Q: The starting design is a nanobody with this sequence: QVQLVESGGGLVQAGGSLRLSCAASGIISGLDLVGWYRQAPGKERELVAGILVIDGDTYYADSVKGRFTISRDNAKNTVYLQMNSLKPEDTAVYYCAAYGWTPDYLKYWGQGTQVTVSS

Its target is an RNA polymerase sigma factor 70 region 4 type 2 domain-containing protein from Eubacteriales: MQNNLTLYANSKEAHFKMLYSAFDIVNNINEKIAELSSSAGDNNLSMYEIERLKNAKNELLRKRIRFIKFSAMLPYKQEKVLEMRCEKGMSWKSIATALQLGVATVKQIFNQIETDAEKYGGIF

This is the structural model for those sequences.
Amino acid sequence: MQNNLTLYANSKEAHFKMLYSAFDIVNNINEKIAELSSSAGDNNLSMYEIERLKNAKNELLRKRIRFIKFSAMLPYKQEKVLEMRCEKGMSWKSIATALQLGVATVKQIFNQIETDAEKYGGIF
Amino acid sequence: QVQLVESGGGLVQAGGSLRLSCAASGIISGLDLVGWYRQAPGKERELVAGILVIDGDTYYADSVKGRFTISRDNAKNTVYLQMNSLKPEDTAVYYCAAYGWTPDYLKYWGQGTQVTVSS
């Protein structure tokens, strides 16, 4: 139920992008809650939807906290690959050029980040 | 959005102490991680110590555990790194950094402060 927002992220890469966008997602959730709270139809269905949205927000925030701790512990170059790909939306070629690495190496670094995040737990 | 200003670096003899300060001039939410990173010549920048604002959870690199202490003064919007029992290996540029709770979700960096530990 509360996982519908996080379940829309159907790959590890998409999930990282969602976690970088958490500010916007939380604001959208808060706006929906405010709309439901102020509607003329304050009823049990609106109260259920508000509680669902609050739970989804809290789950997203818990995962973001884990993600920040995980990403902060990465070696610097690995953290840059993650940020460039998932926060800045850069292509593999642009990342490789910026870091003076081969494209295959950048992809290998990213695959390792995904594997380590899964082992760390509480992110996906 | 967020500006970070480091202070407290300098030259110190081995075994000495320094206290670094990182004053933030912007909103630091409970969801931010604030950390001290360092970069020695020829090495990658590394996280030395970090504090998560919402719960006060801390992290320390193994090389500094027991010697360095990170703390935060919420009223002053300032994060401190108390560095004791300094070693020549601690010589580096120290950077304050924060993940800001902003639309951009960007890590903000200070300009760095030099710490030099002489033998």

How does the nanobody sit?

A: It has no reliable placement on the target. All structures and binding outcomes here are computed, not measured. Residues are numbered sequentially along each chain, not by an antibody scheme, and each mutant is built on and compared with the incumbent, the best design so far.

Q: What do the binder swaps Leu33Ala, Tyr59Lys and Asp104Asn do?

A: The mutant is predicted to bind worse. It changes all three CDR loops, but neither design has a trustworthy pose, so contacts cannot explain why.

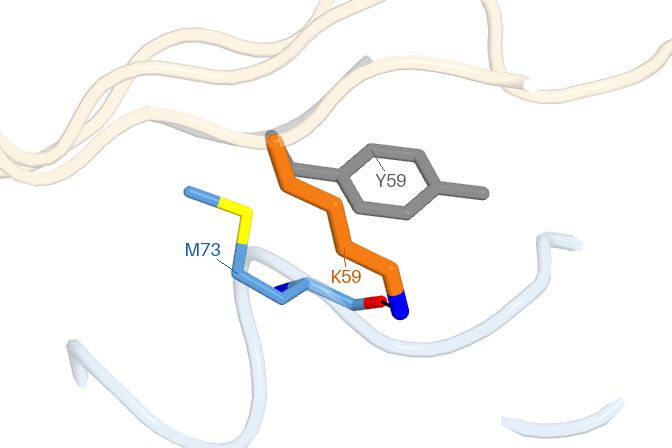
Tyr59Lys near target Met73, with the old binder laid onto the new pose (old side chain gray, new orange, target blue). Throughout, dashed lines are the polar contacts of just the one model drawn; only those that persist from model to model count as bonds in the text.

Q: And Leu31Phe, Asp57Ser and Tyr105Asp?

A: The calculation disfavors them. The placement remains uncertain, leaving no structural explanation.

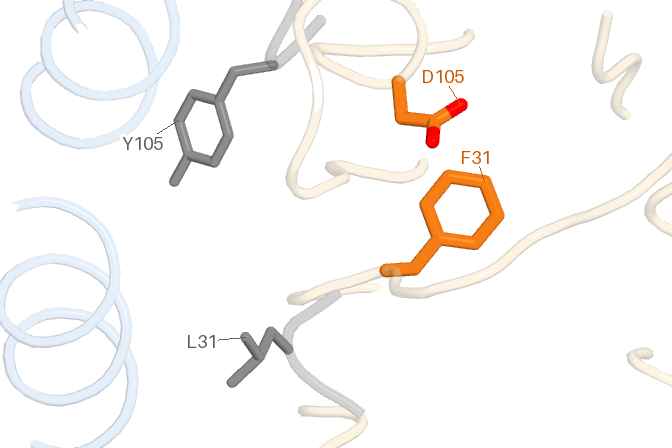
Tyr105Asp and Leu31Phe, with the old binder laid onto the new pose.

Q: What about Leu31Lys, Leu52Tyr and Ile54Phe?

A: They are predicted to be roughly neutral, so the starting design stays. A pose does emerge: in CDR2, Tyr52 rests against target Lys69 and Phe54 against target Ile65, while Lys31 has no lasting partner. Plausible contacts alone need not improve a design.

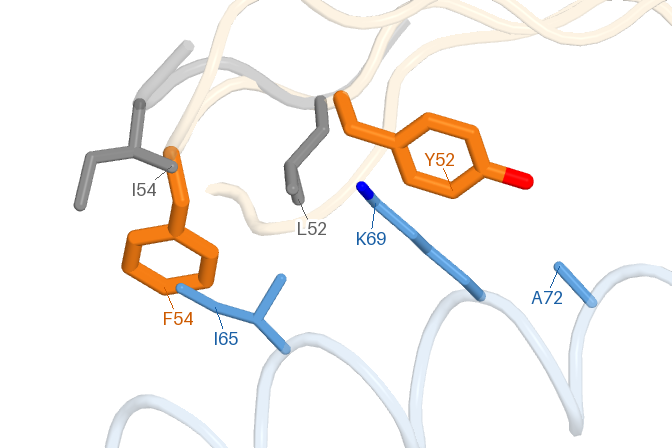
Leu52Tyr and Ile54Phe with target Ile65, Lys69 and Ala72.

Q: How do Tyr59Met and Leu106Lys fare?

A: This mutant is predicted to bind far better and becomes the incumbent. Met59 in CDR2 lies against target Lys69 and Met73, where a flexible, nonpolar chain plausibly fits well. Lys106 in CDR3 makes no stable contact, but the swaps come together, so neither earns sole credit.

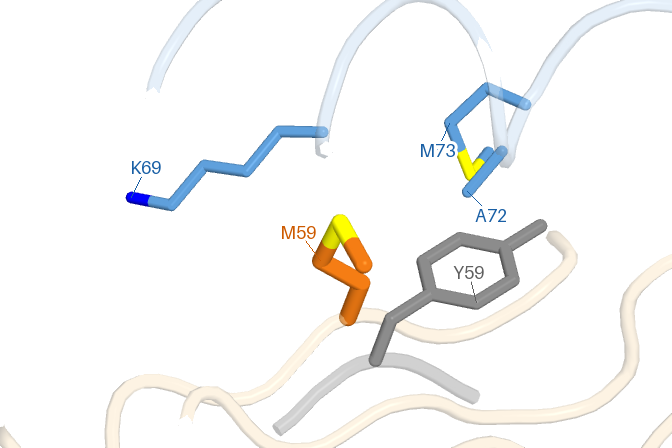
Tyr59Met with target Lys69, Ala72 and Met73.

Q: What happens with Trp101Arg and Pro103Arg in CDR3?

A: Binding is less likely, by the model. Trp101 covers target Ala22, Phe23, Val26, Leu61 and Arg64, whereas Arg101 keeps only Phe23. Arg103 loses the proline's contact with target Phe23. In this design, giving up nonpolar coverage seems costly.

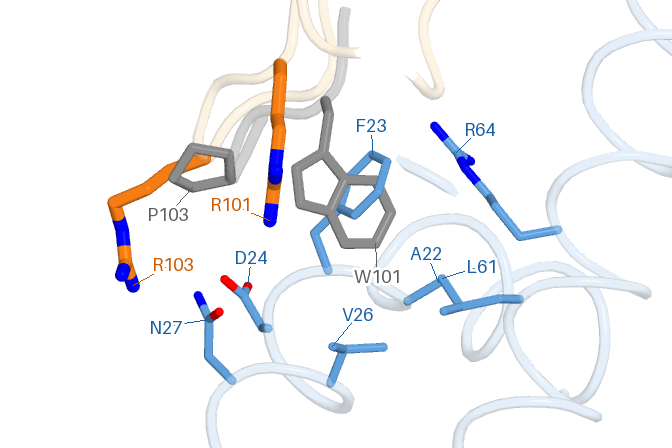
Trp101Arg and Pro103Arg with target Ala22, Phe23, Val26, Leu61 and Arg64.

Q: And Leu33Met, Leu52Val and Asp57Asn?

A: Predicted binding is about unchanged, and the incumbent stays. Met33 in CDR1 keeps target Ile68 and reaches Ala72, which binder Tyr99 releases. Val52 still meets target Ile65 and Lys69. Asn57 loses the salt bridge to target Lys69, suggesting that the bridge is dispensable here or its loss is offset.

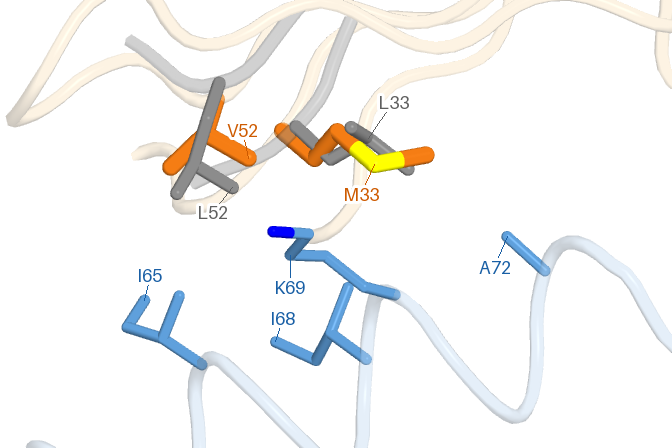
Leu52Val and Leu33Met with target Ile65, Ile68, Lys69 and Ala72.

Q: What of Asp32Glu, Asp104Thr and Tyr105Leu?

A: The calculation favors them, and all are carried forward. Glu32 preserves a salt bridge to target Arg64. Thr104 hydrogen-bonds to target Glu87, which the like-charged aspartate only grazed. Leu105 trades contact with target Arg64 for Phe67, keeps Tyr20 and Ile68, and bonds backbone to backbone with Tyr20.

Elsewhere, binder Tyr37 and Tyr99 gain hydrogen bonds to the target backbone, though Leu52 and Trp101 lose some packing. Replacing an acid with a hydroxyl beside target Glu87 may contribute to the gain.

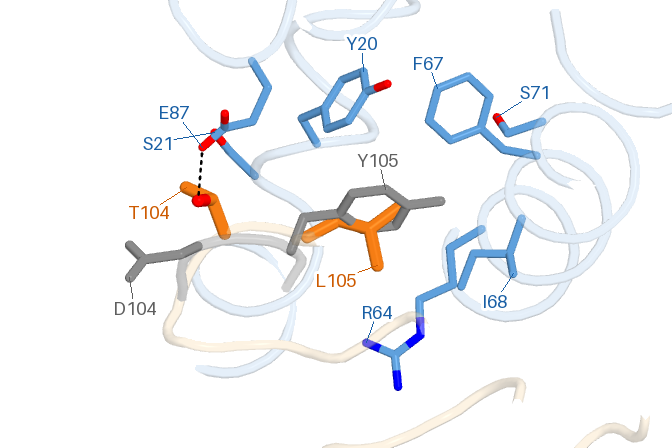
Tyr105Leu and Asp104Thr with target Tyr20, Arg64, Phe67, Ile68 and Glu87.

Q: How about Asp57Ala, Thr104Leu and Leu105Asn?

A: They are predicted to be strongly deleterious. Ala57 cannot bridge to target Lys69, Leu104 lacks the hydroxyl for target Glu87, and polar Asn105 leaves the target's Tyr20, Phe67 and Ile68 patch. Binder Tyr37 and Tyr99 also lose their bonds to the target backbone, so the damage appears widespread.

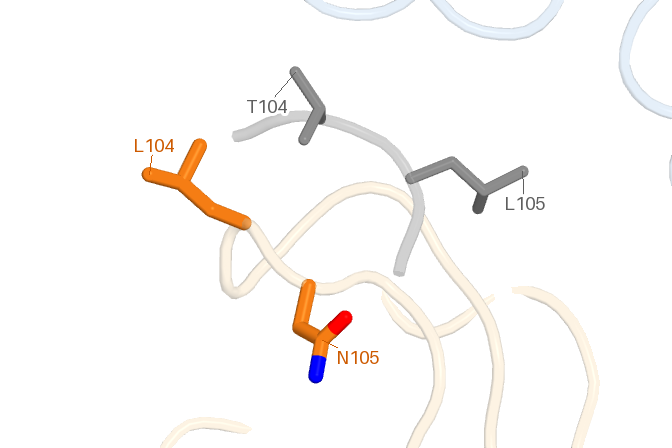
Leu105Asn and Thr104Leu, with the old binder laid onto the new pose.

Q: What do Gly100Val, Trp101Arg and Pro103Arg give?

A: The mutant is more likely to bind, by the model, and takes over as incumbent. Val100 has no steady partner, Arg101 retains only target Phe23, and Arg103 skims target Tyr20, Ser21 and Asp24. The gains lie elsewhere: Ile54 meets target Ile65, and Thr104 adds packing with target Tyr20 and a bond from its backbone to target Arg64. Leu105 loses its backbone bond and its contact with target Phe67.

These same arginines are disfavored in the earlier mutant. Val100 may restrain the loop, but the surrounding design also differs, so the cause is not isolated.

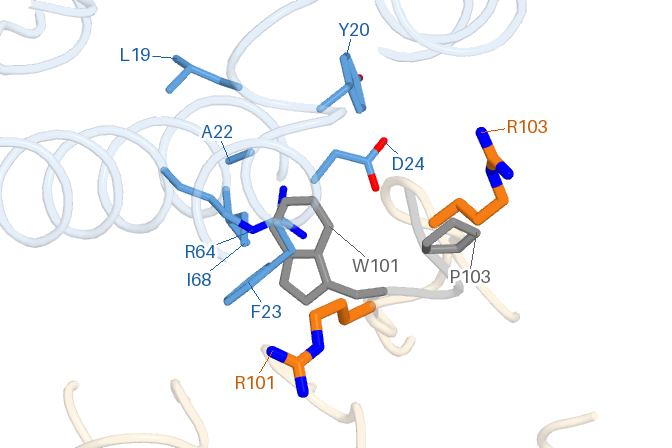
Trp101Arg and Pro103Arg with target Tyr20, Phe23, Asp24 and Arg64.

Q: And Leu52Arg, Tyr99His and Lys107Ala?

A: The calculation heavily disfavors them, and no dependable pose remains. In the incumbent, Leu52 touches target Lys69, where arginine could be repelled. Tyr99 hydrogen-bonds to the target's Ala72 backbone and to Glu79, which also forms a salt bridge with binder Lys107. Removing both partners of that acid may matter.

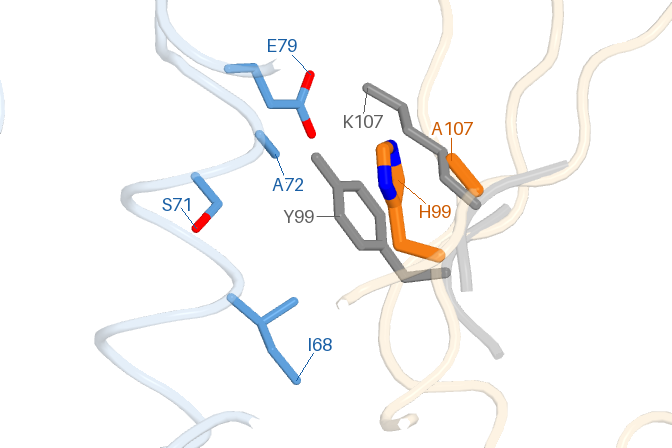
Tyr99His and Lys107Ala, laid onto the earlier design's pose, with target Ile68, Ala72 and Glu79.

Q: What about Met59Tyr with Thr104Tyr?

A: This pair is predicted to bind far worse. Tyr59 keeps target Met73 but loses Lys69. Tyr104 lies against target Tyr20 and Ser21 without the threonine's hydrogen bonds, and binder Arg101 ends up near the like-charged target Arg64. Either ring may be too bulky for its site.

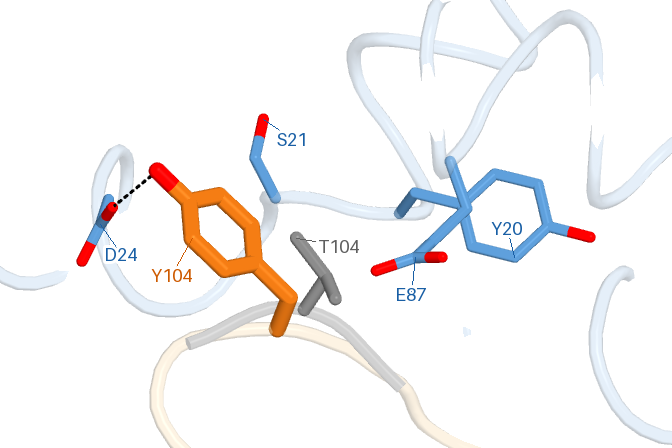
Thr104Tyr with target Tyr20, Ser21, Asp24 and Glu87.

Q: How do Leu33Val and Ile54Leu come out?

A: By the model, binding is much less likely. The shorter Val33 keeps target Ile68 but misses Ala72, and Leu54 leaves target Ile65. Binder Tyr99 loses its hydrogen bonds too. Both swaps preserve nonpolar character, which suggests that shape matters here.

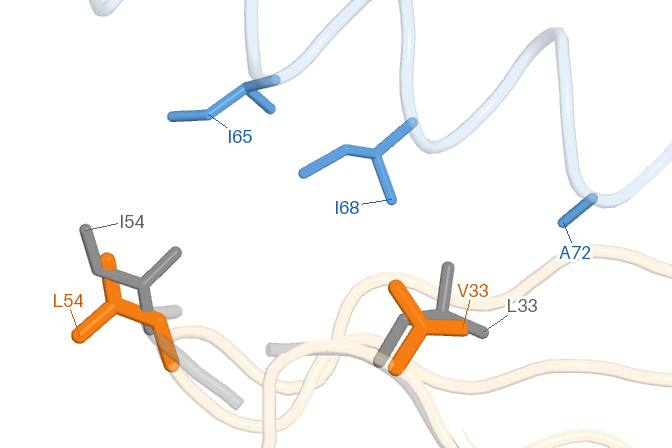
Leu33Val and Ile54Leu with target Ile65, Ile68 and Ala72.

Q: And Asp57Glu, Tyr99Phe and Leu105Ser?

A: Together they are predicted to be highly deleterious. Glu57 maintains the bridge to target Lys69. Phe99 still touches target Ile68 and Ala72 but has no hydroxyl for hydrogen bonding. Ser105 gives up target Ile68 while gaining bonds to Arg64 and Glu87, which apparently fail to compensate.

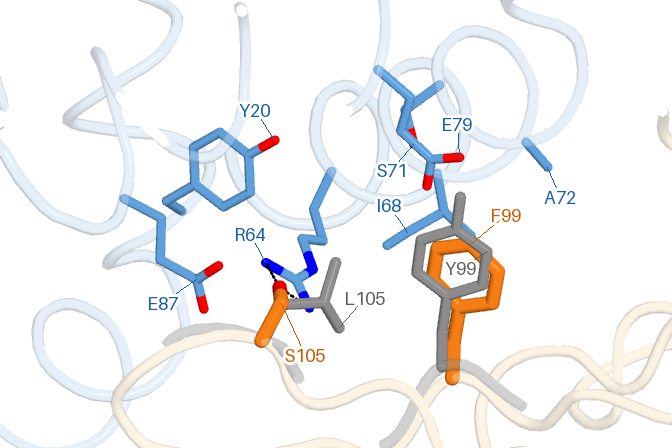
Tyr99Phe and Leu105Ser with target Arg64, Ile68, Ala72, Glu79 and Glu87.

Q: What follows from Glu32Met and Leu105Trp?

A: Predicted binding is far worse. Met32 stays against target Ile68 but cannot form the salt bridge to Arg64. Trp105 additionally reaches target Arg64 and Phe67, yet binder Leu33 loses its packing with target Ala72 and binder Tyr99 its bond there. The lost charge, the added bulk or both could be responsible.

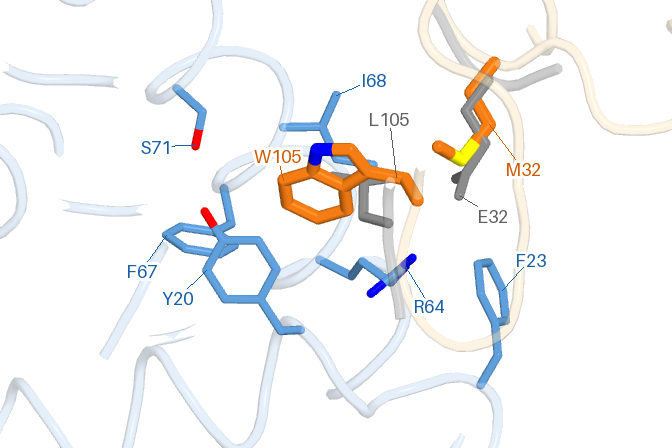
Leu105Trp and Glu32Met with target Tyr20, Arg64, Phe67 and Ile68.

Q: How about Leu33Met, Tyr99Arg and Thr104Asp?

A: They are strongly disfavored by the calculation. Met33 keeps the leucine's contacts. Arg99 abandons the tyrosine's site for salt bridges with target Glu83 and Glu87, while Asp104 disengages, perhaps repelled by target Glu87. The new charge pairs seem a poor substitute for the lost packing and hydrogen bonds.

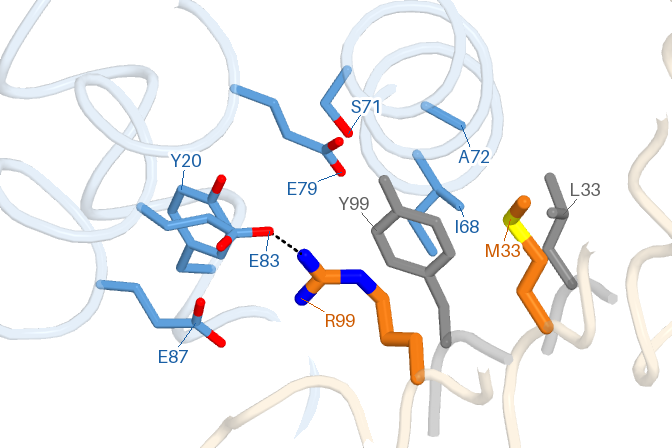
Tyr99Arg and Leu33Met with target Ile68, Ala72, Glu79, Glu83 and Glu87.

Q: And Leu33Val with Leu105Ile?

A: The mutant is much less likely to bind, by the model. Ile105 retains target Tyr20 and Ile68, but Val33 loses target Ala72 and only brushes Ile68. Binder Glu32, Ile54 and Tyr99 also shed contacts. Both Val33 mutants fare badly, hinting that this position needs reach, though neither isolates the swap.

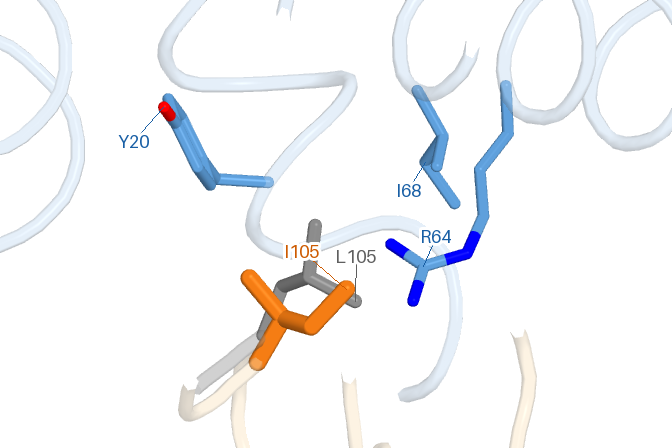
Leu105Ile with target Tyr20, Arg64 and Ile68.

Q: Which design is best overall?

A: The one carrying Asp32Glu, Tyr59Met, Gly100Val, Trp101Arg, Pro103Arg, Asp104Thr, Tyr105Leu and Leu106Lys. It has a confidently modeled interface and is predicted to bind far better than the start: QVQLVESGGGLVQAGGSLRLSCAASGIISGLELVGWYRQAPGKERELVAGILVIDGDTMYADSVKGRFTISRDNAKNTVYLQMNSLKPEDTAVYYCAAYVRTRTLKKYWGQGTQVTVSS

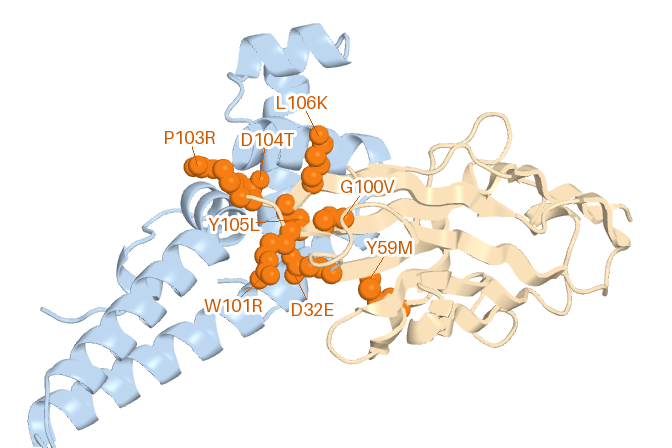
The whole final complex, target pale blue and binder pale orange, with side chains that differ from the start as orange spheres.

Q: What does this target want from a binder?

A: The predictions favor nonpolar cover along the target helix from Ile65 to Met73, supplied by binder Leu33, Leu47, Leu52, Ile54, Met59, Tyr99 and Leu105. Around it they favor matched polar groups: an acid at binder position 32 for target Arg64, a small hydroxyl side chain at 104 for target Glu87, and Tyr99 and Lys107 for target Glu79. Binder Asp57 pairs with target Lys69 but may be less essential. The framework participates too, with Tyr37 bonding to the target's Ala72 backbone and Glu44, Arg45 and Trp109 lying against target Tyr76.

Because the swaps come in groups, single-position lessons are inferences. Still, the predictions argue against shortening Leu33, replacing Tyr99, removing the charge at 32, putting bulk or an acid at 104, or making 105 polar or much larger.